# Substitutions in a minibinder against a Polaribacter HPt domain

The target is an HPt domain-containing protein from Polaribacter reichenbachii, although the sequence shown may be only one domain of it. Its binding site is mostly helical, with hydrophobic and aromatic side chains bordered by lysines and histidines. The binder is a helical miniprotein of 81 residues.

Target sequence: MCRGNKESILKMVEVFIDQIPKFINELNTAFSDNDLLKIKNEVHKIKPTVHFFGAFKLKEQLLVIDGKTVNELGEIDLKHIIKNINFYASEVINELKTDYKIN

Starting binder: SISGAELIIRLLEAFDDEEMGRMIIRLGEYIFGGEAEKAAEQLRKIKEYAKKIPPKKPVSVVLELYRQLDEQIEELERLAQ

Predicted starting complex, target first:
């Protein structure tokens, strides 16, 4: 019986909602530490999940970082991109909770 | 252009099948692990498996699901680069 598969999708959404704040904390900490490699690694790791759950505005900001080398990241307005990521991450959480009726 | 999560819901509705459910759990492990290339490969396995079992939806719905699967596979491969 495959009835539990729709519950599995809800569980995946809940895992993602729980992952987003952890990613944001790691990202903000890495930015405060000027750890550009850590920023790239965290962005690269979450890309498939952000894509899979349709968080396209957040994905666009992540791709700006992912498309640049560590040296190139030192030359752009990374603070503005990090600010956008924080904003769109909170929007994603709210949208997913609404769409899947999660409190 | 539907999300991967919506695609999964539609697959489970069209192919009410326990093995497909297990394959989708494995897909989730790759997605959350950041393994985009393995996730794309798992979607290919899901597509090939779906062709071997009877659907519960019309042919037009199934053909659209195959198109959506291909689209997700291609994007995951791009993200893996």

All structures and effects described here are computed, and none has been confirmed by experiment.

At the start, binder helices 1 and 2 lie against target Ile9, Met12, Phe52 and Phe53, while helix 4 meets target Lys47, Pro48, His51 and Lys59. Each mutant is made from, and compared with, the best design so far, called the template.

1. I31L, in helix 2, is expected to leave affinity about the same. Binder Ile31 packs against target Pro48, Thr49 and Phe52, and its backbone hydrogen-bonds to Thr49. Leucine keeps only Pro48 and Phe52, which suggests that a branched hydrocarbon of this size can do without Thr49. The template is unchanged.

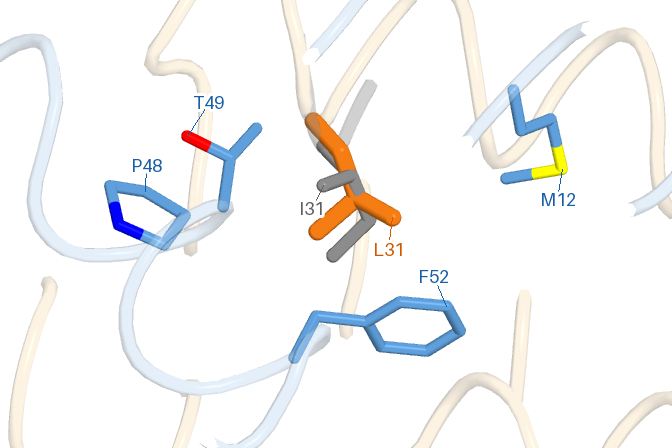
I31L beside target Pro48, Thr49 and Phe52, with the old side chain in gray, the new one in orange and target residues in blue. In every panel, a dashed line is a polar contact in that particular model; a bond that most other predictions lack is treated as absent in the text.

2. G4D, in helix 1, is expected to reduce affinity greatly. Binder Gly4 forms a backbone-to-backbone hydrogen bond with target Phe52. Aspartate preserves it, packs on the ring and adds a hydrogen bond to target His51, while Phe52 trades contact with binder Leu27 for Ala5. The cost of stripping water from a carboxylate beside an aromatic ring may outweigh the new bond. Gly4 stays.

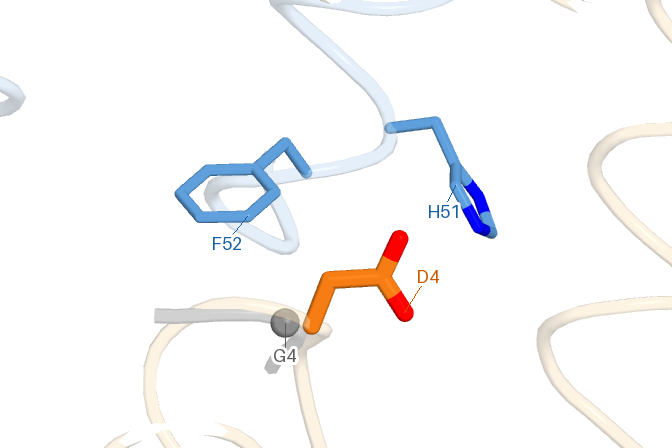
G4D with target His51 and Phe52.

3. With L79A, in helix 4, a large reduction in affinity is expected. Binder Leu79 packs against target His51 and hydrogen-bonds through its backbone to Lys47. Alanine makes no lasting contact, and binder Ile31 also loses target Pro48. A methyl group is probably too short to hold this edge of the interface, and leucine is retained.

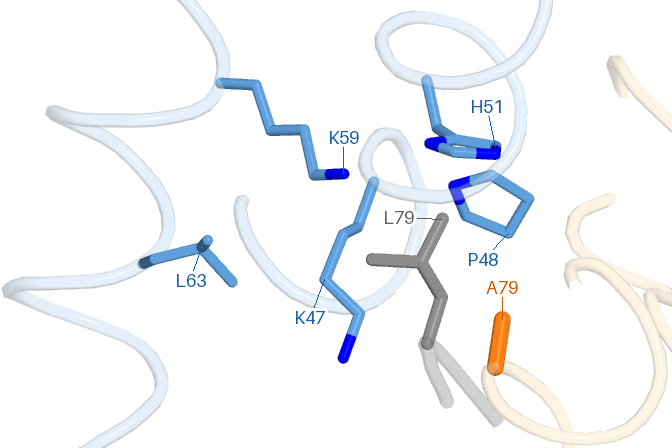
L79A with target Lys47, Pro48, His51 and Lys59.

4. D17V is expected to make little difference to affinity. Neither aspartate nor valine at this binder loop position touches the target consistently, so removing the charge has no evident bearing on the interface. The substitution is not kept.

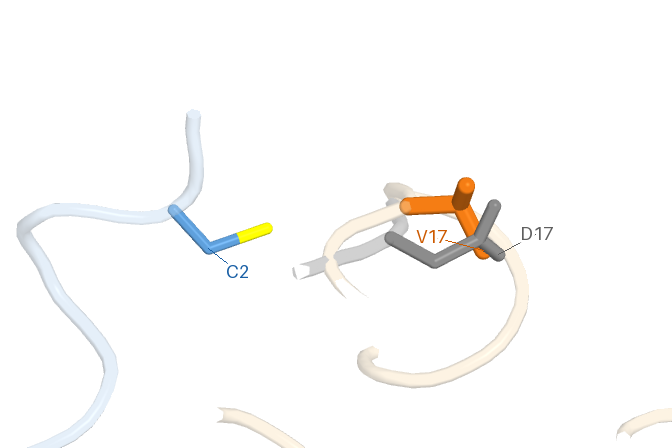
D17V near target Cys2.

5. Together, L12Q, E18F and L76F are expected to reduce affinity sharply. In the template, Leu12 of helix 1 packs against target Asn5, Glu18 of helix 2 grazes Met1, and Leu76 of helix 4 rests on Pro48. The mutant cannot be placed reliably on the target, so its contacts offer no explanation and no single substitution can be blamed. It is discarded.

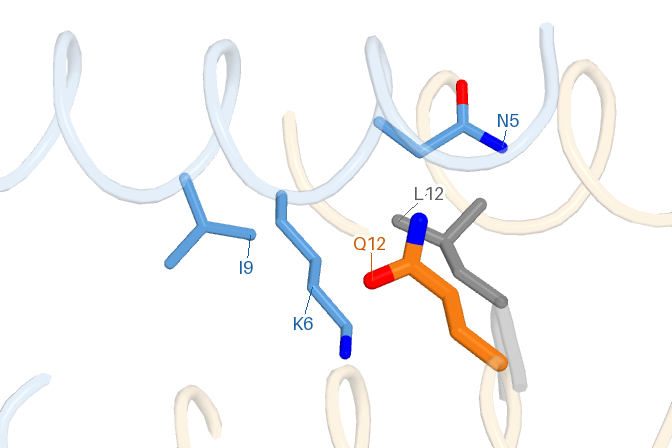
L12Q with target Asn5, Lys6 and Ile9.

6. G4M is expected to enhance affinity. Methionine keeps glycine's backbone bond to target Phe52 and adds packing on the ring. Phe52 again exchanges binder Leu27 for Ala5, as it does with aspartate, so the opposite outcomes probably arise from the side chain itself: a flexible, nonpolar group suits an aromatic surface better than a charge does. This mutant becomes the template.

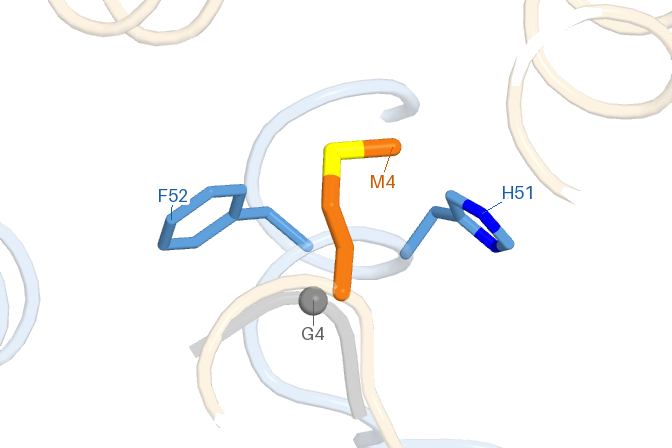
G4M with target His51 and Phe52.

7. G28I, in helix 2, is expected to reduce affinity. Binder Gly28 only brushes target Met12, whereas isoleucine packs against both Met12 and Phe52. The added contacts do not account for the loss, though a bulky, branched residue may crowd a place where the helix needs to approach closely. Glycine remains.

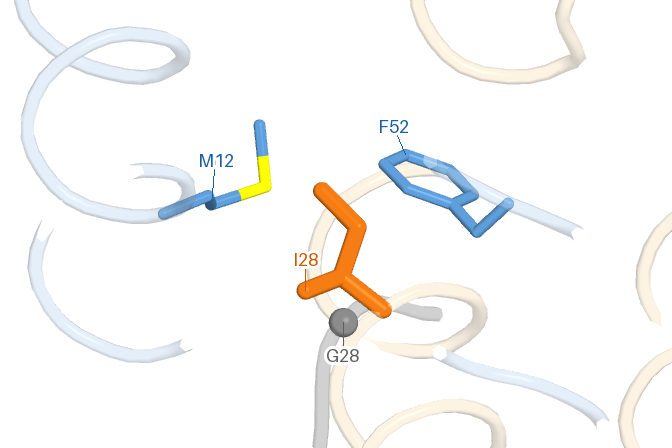
G28I with target Met12 and Phe52.

8. For A5D, in helix 1, the expected affinity is essentially unchanged. Like alanine, aspartate packs against target Phe52 and Phe53 and shares a backbone bond with Phe52. It adds a hydrogen bond to target Tyr100, and binder Met4 gains contact with His51. These gains may just repay the cost of placing a charge among aromatic rings. The template stands.

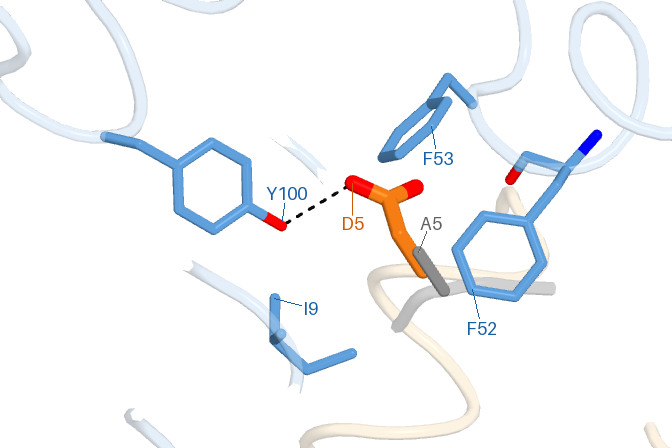
A5D with target Phe52, Phe53 and Tyr100.

9. The combination of M4G, A5L and F32M is expected to enhance affinity. Binder position 4 gives up its packing on target Phe52 but keeps the backbone bond. Leu5 also keeps its backbone bond, and packs on target Val13, Phe53 and Tyr100 where alanine touched Phe52 and Phe53. In helix 2, Met32 retains target Met12 and Val15, loses Phe16, Thr49 and Phe53, and hydrogen-bonds through its backbone to Gln19. Binder Leu12 gains target Ile9, and binder Leu27 regains Phe52. The hydrophobic surfaces may fit better overall, but the individual contributions cannot be separated. All three substitutions enter the template.

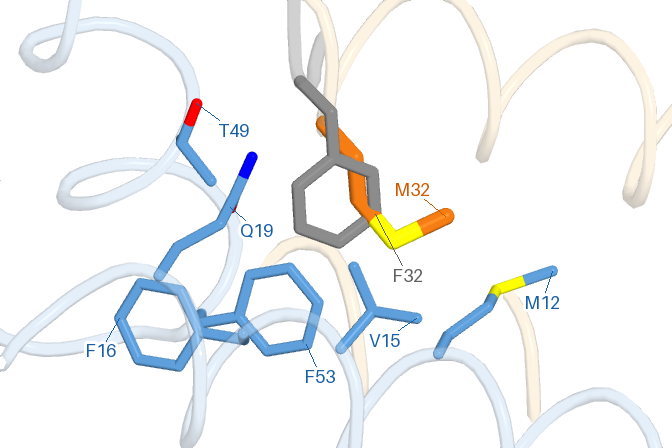
F32M with target Met12, Val15, Phe16, Gln19, Thr49 and Phe53.

10. L79E is expected to reduce affinity substantially. Binder Leu79 now packs against target Lys47 and His51. Glutamate keeps the Lys47 packing and forms a salt bridge with Lys59, but loses His51 and the backbone bond to Lys47. Binder Gln72 also loses a hydrogen bond to His51, and Leu76 leaves Pro48. In this template, the loosening of helix 4 seems to outweigh both the salt bridge and new contacts from binder Asp16 to target Cys2 and binder Met32 to target Phe16. Leu79 stays.

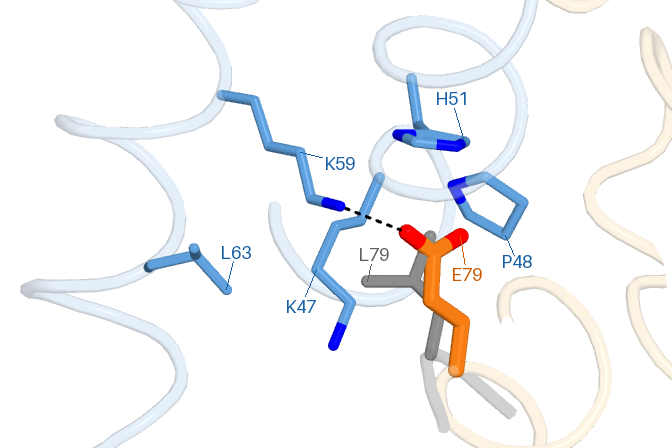
L79E with target Lys47, Pro48, His51 and Lys59.

11. G33F, in helix 2, is expected to enhance affinity. Glycine has no persistent target contact, while phenylalanine packs against target Val15, plausibly extending the buried nonpolar surface. Other contacts shift too. Binder Ser1 reaches target Phe56, binder Leu5 moves from Val13 and Tyr100 to target Ile9 and Phe52, and binder Leu27 leaves Phe52. Phe33 is carried forward.

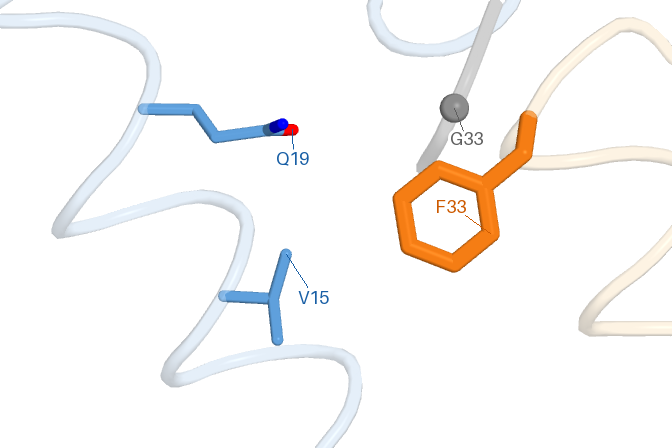
G33F with target Val15 and Gln19.

12. A mutant bearing S3W, L5V and G34Y is expected to reduce affinity greatly. Binder loop residues Ser3 and Gly34 scarcely meet the target. Trp3 packs on target Gly54, and Tyr34 packs on Pro48 and hydrogen-bonds to Thr49 and the Lys45 backbone. Val5 keeps leucine's partners. However, binder Ser1 loses target Phe56, and binder Met32 and Gln72 lose backbone bonds to Thr49 and His51, respectively. The two large rings may push the binder out of position, though the smaller valine could also contribute. None is kept.

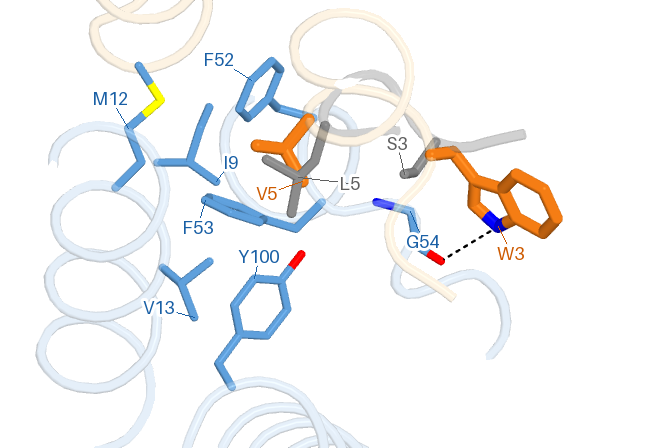
L5V and S3W with target Ile9, Phe52, Phe53 and Gly54.

13. I31M is expected to reduce affinity. In this template, binder Ile31 packs only on target Phe52. Methionine adds Pro48 and a backbone bond to Thr49, while the contact shifts at binder Ser1, Leu5 and Leu27 that accompanied G33F are reversed. Since leucine was tolerated earlier, a branched side chain may seat the binder better than a linear one. Ile31 is retained.

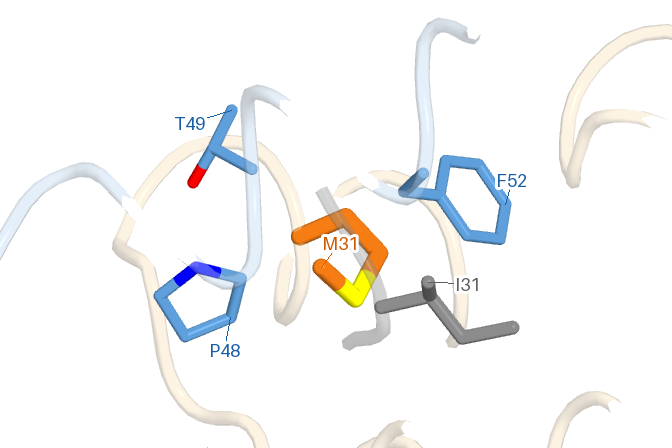
I31M with target Pro48, Thr49 and Phe52, the old binder laid onto the new pose.

14. L79E, now in the template containing Phe33, is expected to leave affinity roughly unchanged. Glutamate again gives up leucine's packing on target His51 and backbone bond to Lys47, but this time both packs and forms a salt bridge with Lys47. Binder Gln72 and Glu75 each lose a contact with His51, and binder Glu29 leaves target Met12. Unlike in mutant 10, binder Leu76 is not dislodged from Pro48, which may help explain the milder result. The effect of a substitution evidently depends on its background. The template keeps leucine.

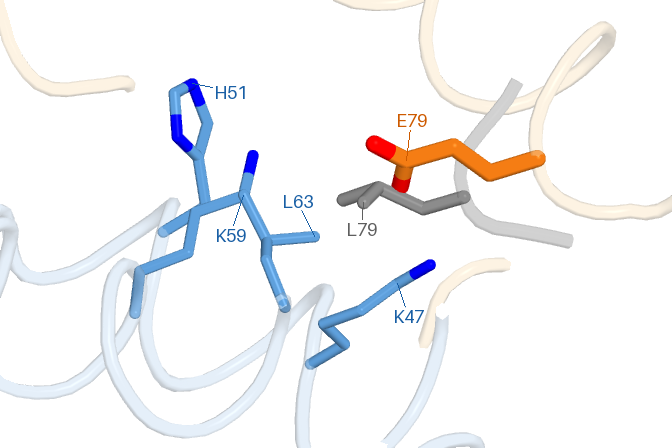
L79E with target Lys47, His51 and Lys59.

15. Little change in affinity is expected from I2Y. Ile2, in the binder's N-terminal loop, skims target Phe56, and tyrosine makes no steady contact at all. Binder Ser1 also loses Phe56, suggesting that this terminal contact matters little. The substitution is set aside.

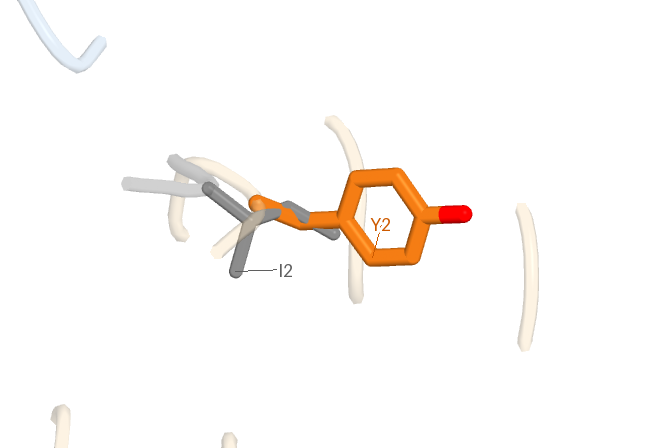
I2Y, with no target residue near enough to be drawn.

16. I9K, in helix 1, is expected to reduce affinity. Binder Ile9 packs against the target's own Ile9, whereas lysine packs on and hydrogen-bonds to target Tyr100. Binder Leu5 slips from target Ile9 and Phe52 to Val13, and binder Ser1 leaves Phe56. Binder Leu27 regains Phe52 and Ile31 its backbone bond to Thr49, but these gains apparently do not replace the nonpolar cover over target Ile9. Isoleucine stays.

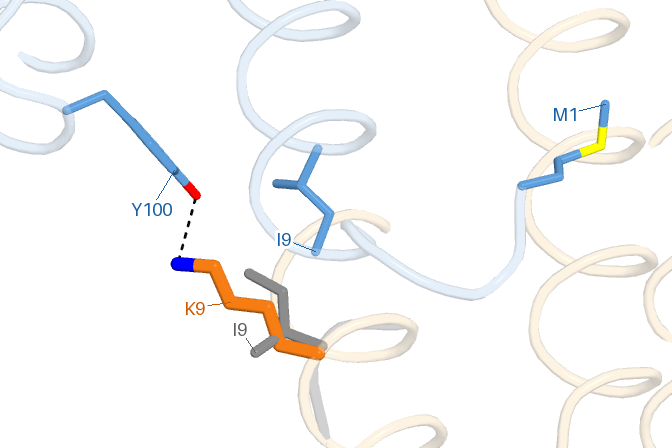
I9K with target Met1, Ile9 and Tyr100.

17. L12F, E75L and L79Y together are expected to cause a large reduction in affinity. Binder Phe12 keeps target Asn5 but exchanges Met1 and Ile9 for Cys2. In helix 4, Leu75 still packs on target His51 but cannot form glutamate's salt bridge with Lys59. Tyr79 packs on Lys47 and Pro48, leaving His51, and its backbone bond moves from Lys47 to His44. Binder Leu5, Glu29 and Gln72 each lose a contact as well. Both ends of the interface are disturbed, so the cause cannot be narrowed to one substitution. The mutant is dropped.

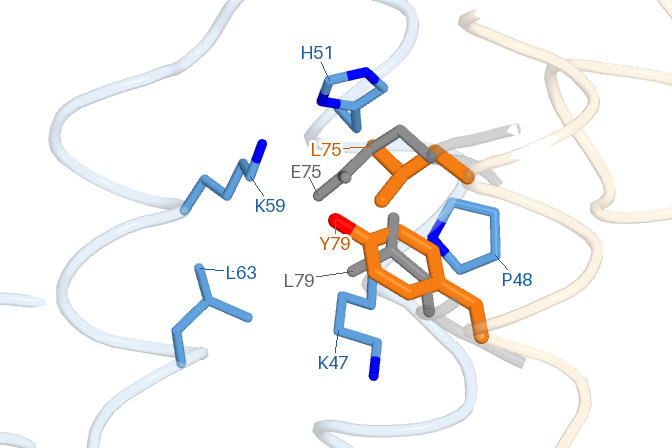
L79Y and E75L with target Lys47, Pro48, His51 and Lys59.

18. S3N, Q72I and Q81T, made together, are expected to reduce affinity strongly. Binder Asn3 turns serine's glancing contact into a hydrogen bond with the target Phe53 backbone, and terminal Thr81 just reaches His44, where glutamine had no partner. In helix 4, Ile72 loses both of glutamine's hydrogen bonds to target His51. Binder Leu5 shifts back to Val13 and Tyr100, Ser1 leaves Phe56, and Asp16 bonds to the target Cys2 backbone. The lost His51 bonds are a plausible cause, although Q72I is not tested alone. The template is unchanged.

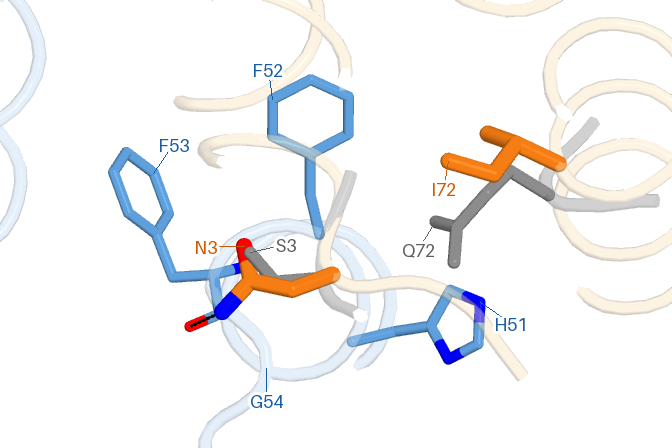
S3N and Q72I with target His51, Phe52, Phe53 and Gly54.

The best design is mutant 11, which differs from the start by A5L, F32M and G33F. Its interface is modelled with confidence, and its predicted affinity is far higher than that of the starting binder.

Final binder: SISGLELIIRLLEAFDDEEMGRMIIRLGEYIMFGEAEKAAEQLRKIKEYAKKIPPKKPVSVVLELYRQLDEQIEELERLAQ

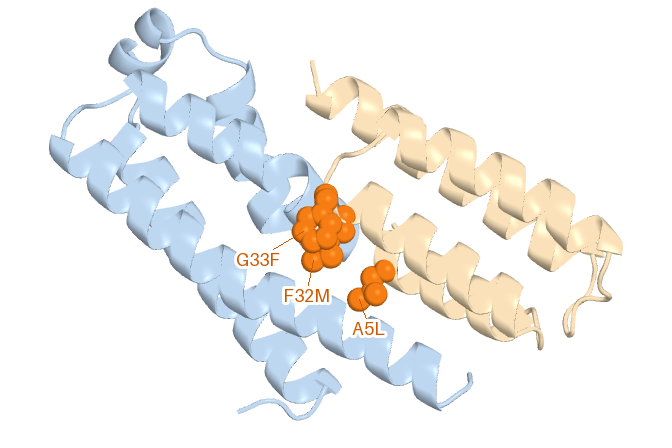
The final complex, with the target in pale blue, the binder in pale orange and side chains that differ from the start as orange spheres.

The predictions favor nonpolar cover over target Ile9, Met12, Val15, Phe52 and Phe53. Binder Leu5, Ile8, Ile9, Leu12 and Ile25 supply it around target Ile9 and Phe52, with a branched residue at position 31, methionine at 32 and an aromatic ring at 33 completing the surface. Positions 4 and 5 hold Phe52 through backbone hydrogen bonds, and position 4 accepts glycine or methionine. On helix 4, the favored arrangement combines polar contacts, Gln72 to target His51 and Glu75 to Lys59, with leucines at 76 and 79 against target Pro48, Lys47 and His51.

The predictions disfavor aspartate at binder position 4, lysine at 9, isoleucine in place of Gly28, methionine at 31 and alanine at 79, where glutamate is at best neutral. Large rings at 3 and 34, and the removal of polar groups at 72 and 75, are suspect only as parts of combinations. Throughout, an added hydrogen bond or salt bridge tends to bring no predicted gain when it buries a charge or displaces existing packing.